The target is the protein translocase subunit SecB from Halanaerobium.

Target sequence: MKNDITSNFYFDNYIIKKIDLDFNQNFESKDPVNLEFDLDINTSIDQQEHTGWTRLDILIWDEAEKNNYPFTLSMQILGFFSADEDMKADDFLTMCKYNGASILFPFLRSAVADVTKSANITPLTLPLINVKKFIDDKSQ

Starting nanobody, numbered sequentially rather than by an antibody scheme: QVQLVESGGALVQPGGSLRLSCAASGFTFRPFIVRWYRQAPGKEREWVAGMRAFSDSASYEDSVKGRFTISRDDARNTVYLQMNSLKPEDTAVYYCNVFDDNNYWGQGTQVTVSS

Here is the predicted structure of the unmutated complex.
């Protein structure tokens, strides 16, 4: 985040847009199961209003029955951002991607733990990620 | 399924007023960025007014500032556009929009300002 003390990029708030938790009834708990997840990002801005949104999608333990994972958990977090009139559109879009993902991921981590806790299973805590690498890998 | 329905468009004389409504079903406006757009015959759809996510903070295109007011009624799950001091240049189809990953649009309501 450029000029952190004089920021012209704002986080307005977020919602958890979708939660889908599906147990694997046939799960065999003999072997340790490593956490596997896919993370995706989509973003868009409105240049005239200087507003934007970023959505993170997480898919934890895809195809749990085939892969012998305890469950599959899919979530979407949608964040809303705004900027001052003098921020260029390309800069604003870049900040929605990089800064937006950095802002949203901790909330997503908390939501994953809360959802698994609410389902009366051991809370699942996502690891730290390299946000820049994540975004760069998606941007081909 | 989310559906947005605009209403309140009419024929009105210059200097008159109209109030447009946008009602949502399957959707709650409060968290989302909400916008009004308009499209005059033969022109590109243009932004008119917007309301920020989680907020009643509003913004307006310069030509409508001071004449138009966007508002949100959470109890009725409805967004409004109050249009005062209408001019012939305001003649257009007006569209309600939710700016998110799905980018929902209504079908529009016709406003005609003519003597």

All structures and effects described here are computed predictions that no measurement has verified.

The first mutant changes the binder's Ala53 to Pro, Ser55 to Gly and Asp101 to Glu, and its predicted affinity is lower than that of the starting design, which remains the running best. In that design, Ala53 rests on target Phe80, Ser55 makes no lasting contact, and Asp101 lies against target Trp53 while forming salt bridges with target Lys17 and Arg55. Glutamate keeps the charge but reaches farther, which may spoil those bridges. The mutant has no reliable pose to confirm this.

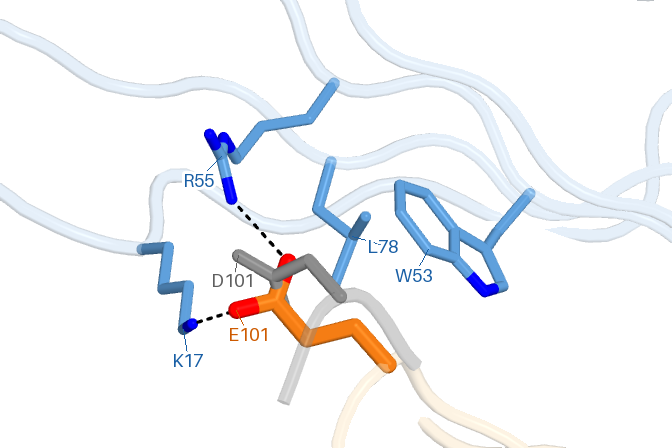
Asp101 to Glu near target Lys17, Trp53 and Arg55, with the old side chain gray, the new one orange and target residues blue. Each close-up shows one of several predicted models, with close polar atoms joined by dashes; the discussion ignores those that don't recur across predictions.

Changing Phe32 to Tyr, Phe54 to Leu and Asp100 to Phe is predicted to weaken binding. Both original phenylalanines cover target Ile15 and Phe80, and Asp100 pairs with target Lys17. The new placement is uncertain, but a phenyl ring cannot replace that salt bridge.

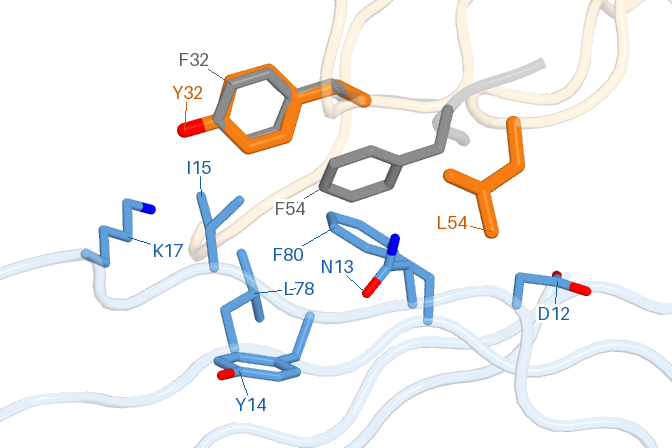
Phe54 to Leu and Phe32 to Tyr, overlaid on the earlier pose, near target Asn13, Ile15 and Phe80.

With Ile33 to Tyr, Phe54 to Val, Ser59 to Gly and Asp101 to Ser, the modelled interaction gets weaker. Ile33 originally sits against target Thr51 and Phe80, where tyrosine may be too bulky, while Ser59 only grazes target Glu49. Serine at 101 also gives up the negative charge. No dependable pose emerges to separate these effects.

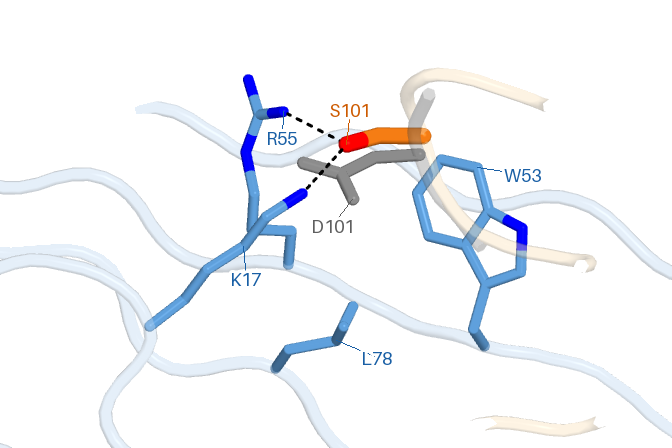
Asp101 to Ser beside target Lys17, Trp53 and Arg55.

The combination of Phe32 to Tyr, Val34 to Ile and Asp101 to Ile is predicted to be harmful. Val34 hardly reaches target Glu49, so it has little contact to lose. Isoleucine cannot form the salt bridges of Asp101, although the unresolved pose leaves the cause open.

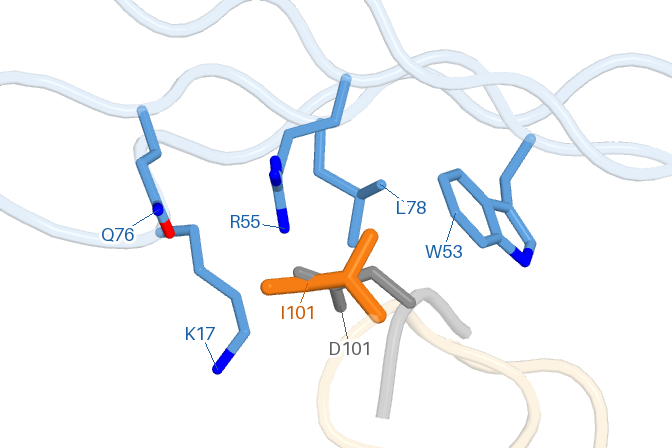
Asp101 to Ile among target Lys17, Trp53, Arg55 and Leu78.

The next mutant takes Phe32 to Trp, Gly50 to Asn, Phe99 to Arg and Asp101 to Tyr, and predicted affinity falls. In the running best, Gly50 hydrogen-bonds through its backbone to target Glu49, and Phe99 lies across target Ser44, Ile45, Asp46 and Trp53. Larger or longer side chains might crowd these sites, but the model cannot place the mutant with confidence.

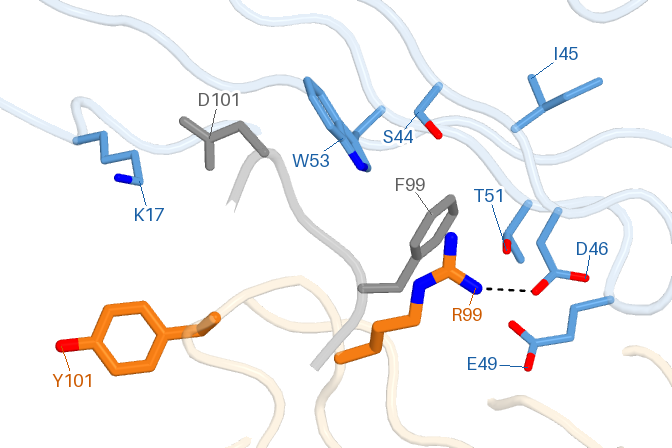
Phe99 to Arg and Asp101 to Tyr near target Lys17, Asp46 and Trp53.

Ser59 to Arg with Asp101 to Pro is predicted to be harmless, with about the same affinity, and is not adopted. Arg59 hydrogen-bonds to the backbone of target Glu49, lies against it and target His50, and forms a salt bridge with target Glu85. Pro101 trades the aspartate's salt bridges for packing on target Trp53, Arg55 and Leu78, while binder Asp100 loses its backbone hydrogen bond to that tryptophan. Gains and losses may cancel, and position 101 evidently can do without a charge here.

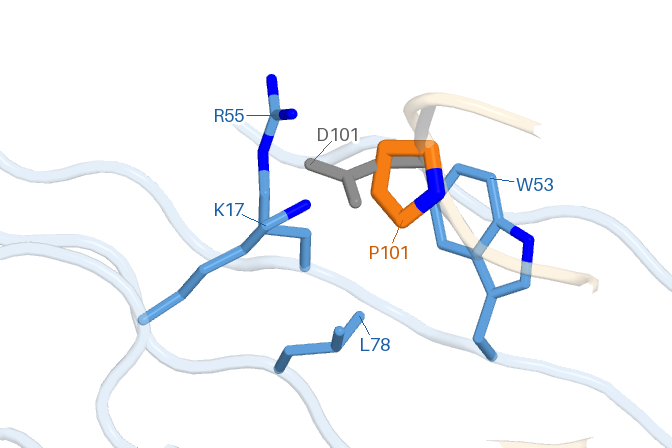
Asp101 to Pro beside target Trp53, Arg55 and Leu78.

Changing Arg35 to Tyr, Arg52 to His and Phe99 to Asn lowers predicted affinity. Arg35 normally forms a salt bridge with target Asp46, and Arg52 leans on target Ser82. Losing that bridge and the nonpolar ring at 99 could both matter, though the mutant's own contacts are uncertain.

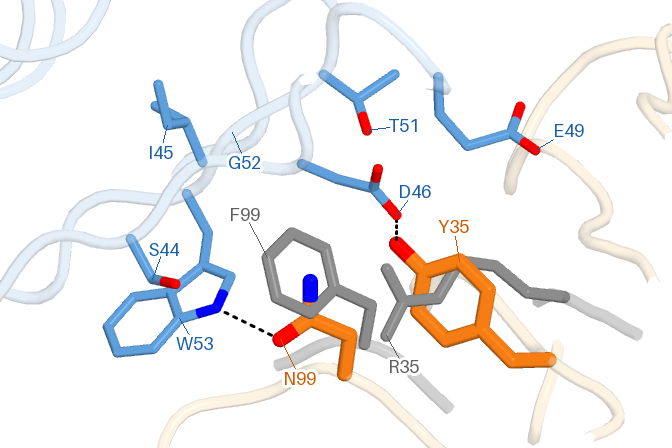
Phe99 to Asn and Arg35 to Tyr near target Asp46, Glu49 and Trp53.

Arg35 to Leu together with Asp101 to Thr is also predicted to weaken binding. No trustworthy pose results, but neither replacement can form a salt bridge. Since losing the charge at 101 was tolerated alongside Arg59, the broken pairing with target Asp46 is a plausible cause.

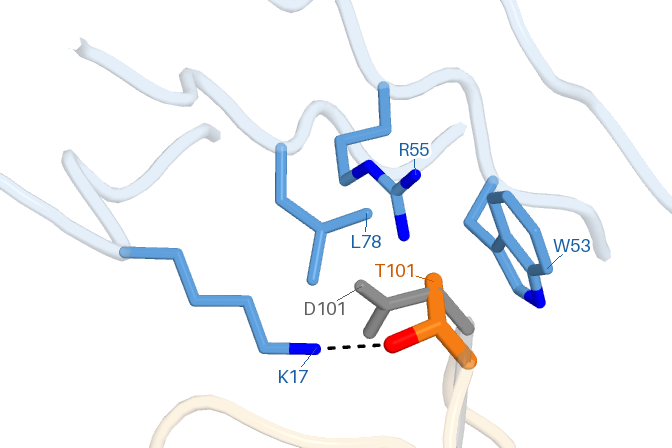
Asp101 to Thr near target Lys17, Trp53 and Arg55.

After Pro31 to Phe, Phe32 to Lys, Gly50 to Asp and Asp101 to Asn, the modelled interaction is weaker. Pro31 and Phe32 originally cover target Ile15, a nonpolar surface that should suit lysine poorly. Aspartate at 50 may also repel target Glu49. Both ideas remain inferences, as the pose is unreliable.

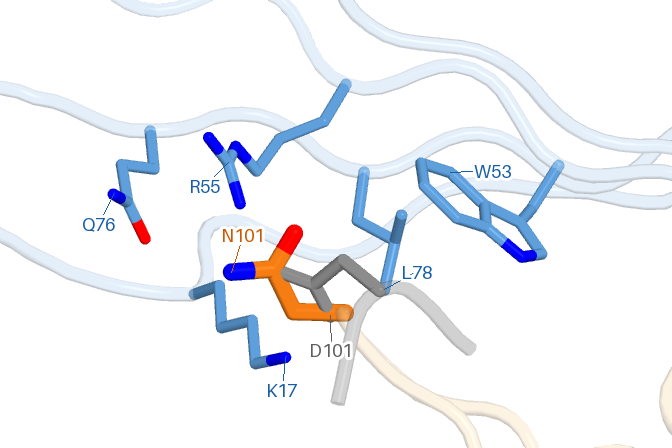
Asp101 to Asn, overlaid on the earlier pose, near target Lys17, Trp53 and Arg55.

A mutant with Phe32 to Tyr, Phe99 to Pro and Asp101 to Pro has lower predicted affinity and no well-defined placement. Proline at 99 cannot span the surface that phenylalanine covers, from target Ser44 to Trp53, and two new prolines may distort CDR3, the third binding loop.

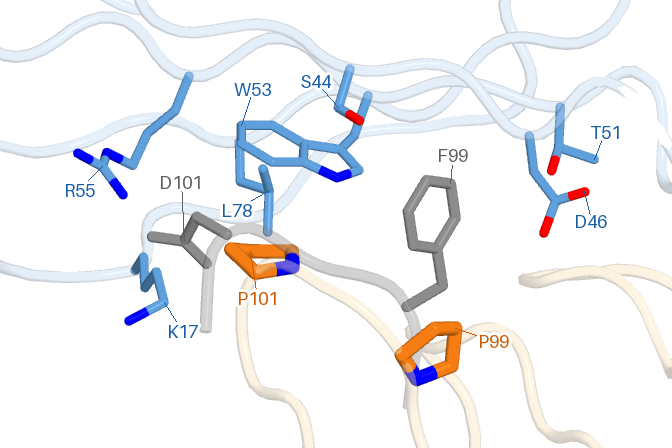
Asp101 to Pro and Phe99 to Pro near target Asp46, Trp53 and Arg55.

Changing Pro31 to Asn, Phe54 to Ala and Asn102 to Asp is predicted to strengthen binding, and this mutant becomes the running best. Asn31 stays against target Ile15 and adds hydrogen bonds to target Asn13. Ala54 touches only that asparagine, giving up the ring's contacts with target Tyr14, Ile15 and Phe80. Asp102 turns a glancing contact with target Lys17 into a salt bridge, and binder Asp100 now reaches target Phe80. The new polar bonds may outweigh the lost packing.

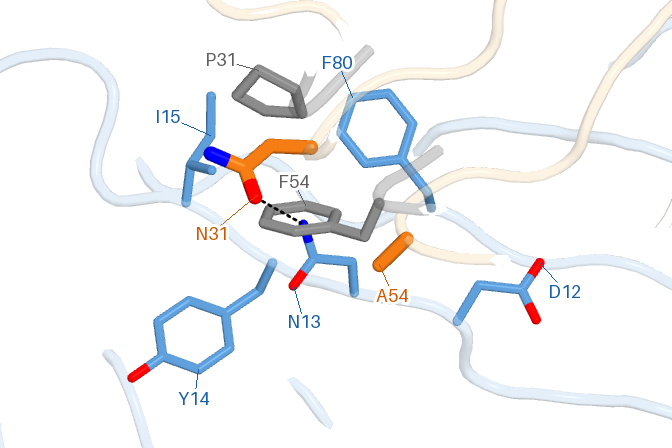
Phe54 to Ala and Pro31 to Asn near target Asn13, Ile15 and Phe80.

With Phe29 to Leu, Phe32 to Tyr, Ile33 to Pro and Ser59 to Arg, predicted affinity is higher, and all four changes are carried forward. Position 29 has no stable target contact before or after. Tyr32 still covers target Ile15 and Phe80, so its presence in earlier, weaker mutants did not rule it out. Pro33 keeps target Phe80 but leaves target Thr51, which binder Phe99 now touches. Arg59 hydrogen-bonds to the backbones of target Glu49 and Ala83, and binder Arg35 gains a salt bridge with that glutamate. These additions may explain the gain, despite Asp101 no longer packing on target Arg55.

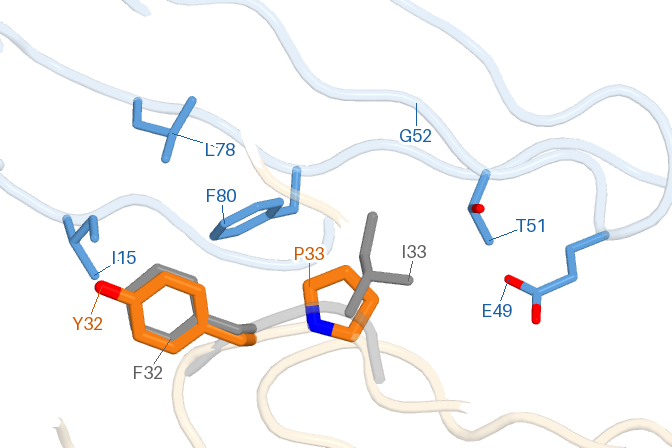
Phe32 to Tyr and Ile33 to Pro near target Ile15, Thr51 and Phe80.

Arg59 to Lys with Asp101 to Pro is predicted to be helpful, giving a new running best. Lys59 keeps the bond to the backbone of target Glu49 and exchanges the one to target Ala83 for one to target His50. Pro101 retains packing on target Trp53 and Leu78 but loses the salt bridges. Binder Tyr37 loses a hydrogen bond to target Asp46, and binder Asp100 its contacts with target Trp53 and Phe80. The contacts do not explain the gain, though proline may usefully stiffen the loop.

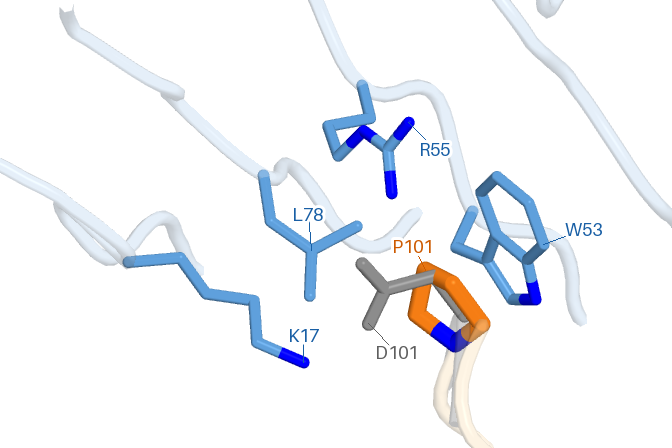
Asp101 to Pro near target Lys17, Trp53 and Leu78.

When Val34 changes to Thr, Lys59 to Arg and Phe99 to Met, the modelled interaction gets stronger, and the mutant takes over as the running best. Thr34, like the valine, makes no persistent contact. Arg59 again bonds to the backbones of target Glu49 and Ala83. Met99 keeps target Thr51, Gly52 and Trp53, leaving target Ile45 and Asp46 for Phe80; its flexible chain may fit better between the aromatic rings. Binder Tyr37 regains its bond to target Asp46, and binder Arg52 reaches target Asp12.

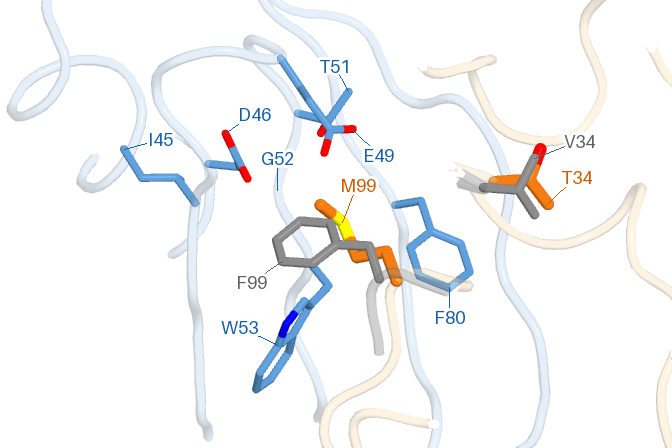
Phe99 to Met and Val34 to Thr near target Thr51, Trp53 and Phe80.

Changing Ala53 to Leu, Arg59 to Leu, Asp100 to Glu and Asp102 to Thr makes predicted affinity much lower. Leu59 cannot supply arginine's hydrogen bonds, Thr102 cannot form a salt bridge with target Lys17, and Glu100 may shift the other bridge to that lysine. Leu53 could also crowd target Phe80. With no credible pose, the loss cannot be assigned to one change.

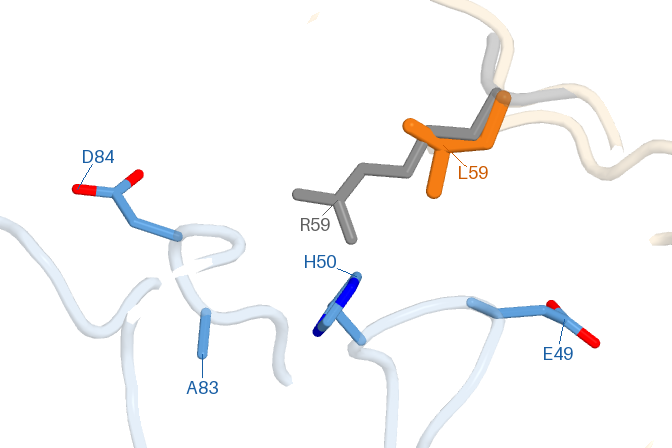
Arg59 to Leu, overlaid on the earlier pose, near target Glu49, His50 and Ala83.

Tyr32 to Pro, Arg59 to Ser and Met99 to Phe together are predicted to weaken binding greatly. Pro32 keeps target Phe80 but loses Ile15, and Ser59 merely brushes target Glu49. Phe99 returns to target Ser44, Ile45 and Asp46, leaving Phe80. Binder Tyr37 loses its bond to target Asp46, and binder Asn31 trades its backbone bond to target Asn13 for another hydrogen bond. Added packing by binder Pro33 and Asp100 apparently cannot compensate.

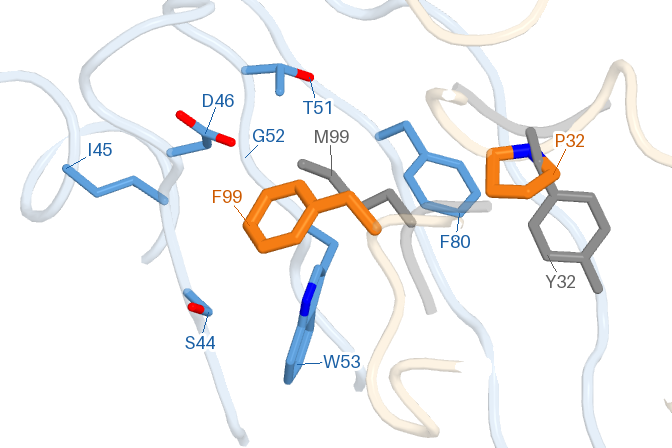
Met99 to Phe and Tyr32 to Pro near target Asp46, Trp53 and Phe80.

With Pro33 to Gly, Ala53 to Val and Arg59 to Ser, the modelled interaction gets far weaker. Pro33 and Ala53 both rest on target Phe80, so glycine removes packing while valine may add too much bulk. Serine is probably too short to replace Arg59's bonds, although the pose is too uncertain to tell.

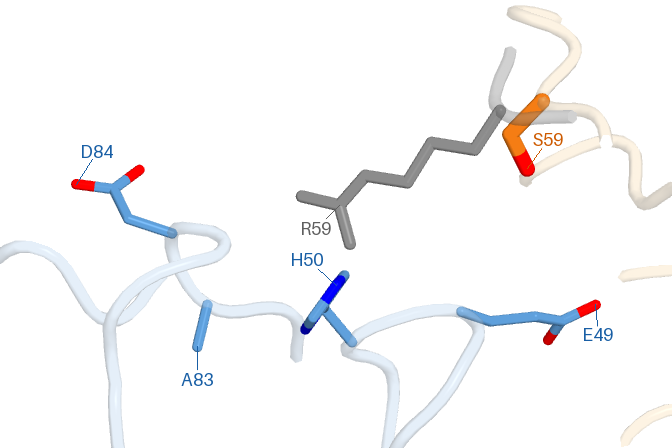
Arg59 to Ser near target Glu49, His50 and Ala83.

The best design overall is the mutant that introduced Thr34 and Met99 and restored Arg59. Its modelled interface is confident, and its predicted affinity is far higher than at the start.

Final sequence: QVQLVESGGALVQPGGSLRLSCAASGFTLRNYPTRWYRQAPGKEREWVAGMRAASDSARYEDSVKGRFTISRDDARNTVYLQMNSLKPEDTAVYYCNVMDPDNYWGQGTQVTVSS

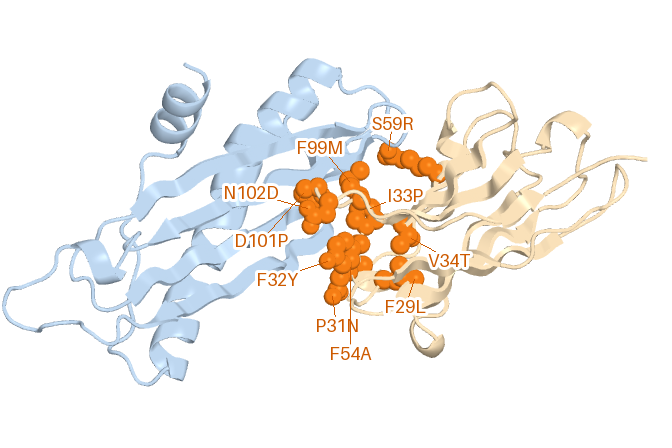
The final complex, with the target pale blue, the binder pale orange and side chains that differ from the start as orange spheres.

The predictions favor a binder that covers the target's nonpolar strand surface and pairs with the charges around it. Target Ile15 and Phe80 suit an aromatic ring at binder position 32, with compact Pro33 and Ala53 also on the phenylalanine. Target Trp53 suits flexible Met99 and rigid Pro101. Around this patch, the favored pattern has binder Asn31 hydrogen-bonding to target Asn13, small Ala54 beside it, and binder Asp100 and Asp102 pairing with target Lys17. Binder Arg35, supported by Tyr37 and Trp47, engages target Asp46 and Glu49, while binder Arg52 holds target Ser82. Position 59 favors a long, positively charged hydrogen-bond donor, Arg or Lys, that reaches the backbone of target Glu49.

The predictions argue against removing the charge at binder position 35, replacing Asp100, enlarging Gly50 or Ala53, putting Lys or Pro at 32, or shortening the side chain at 59. Because every mutant combines several changes, these preferences are inferred from patterns, and none is established for a single residue.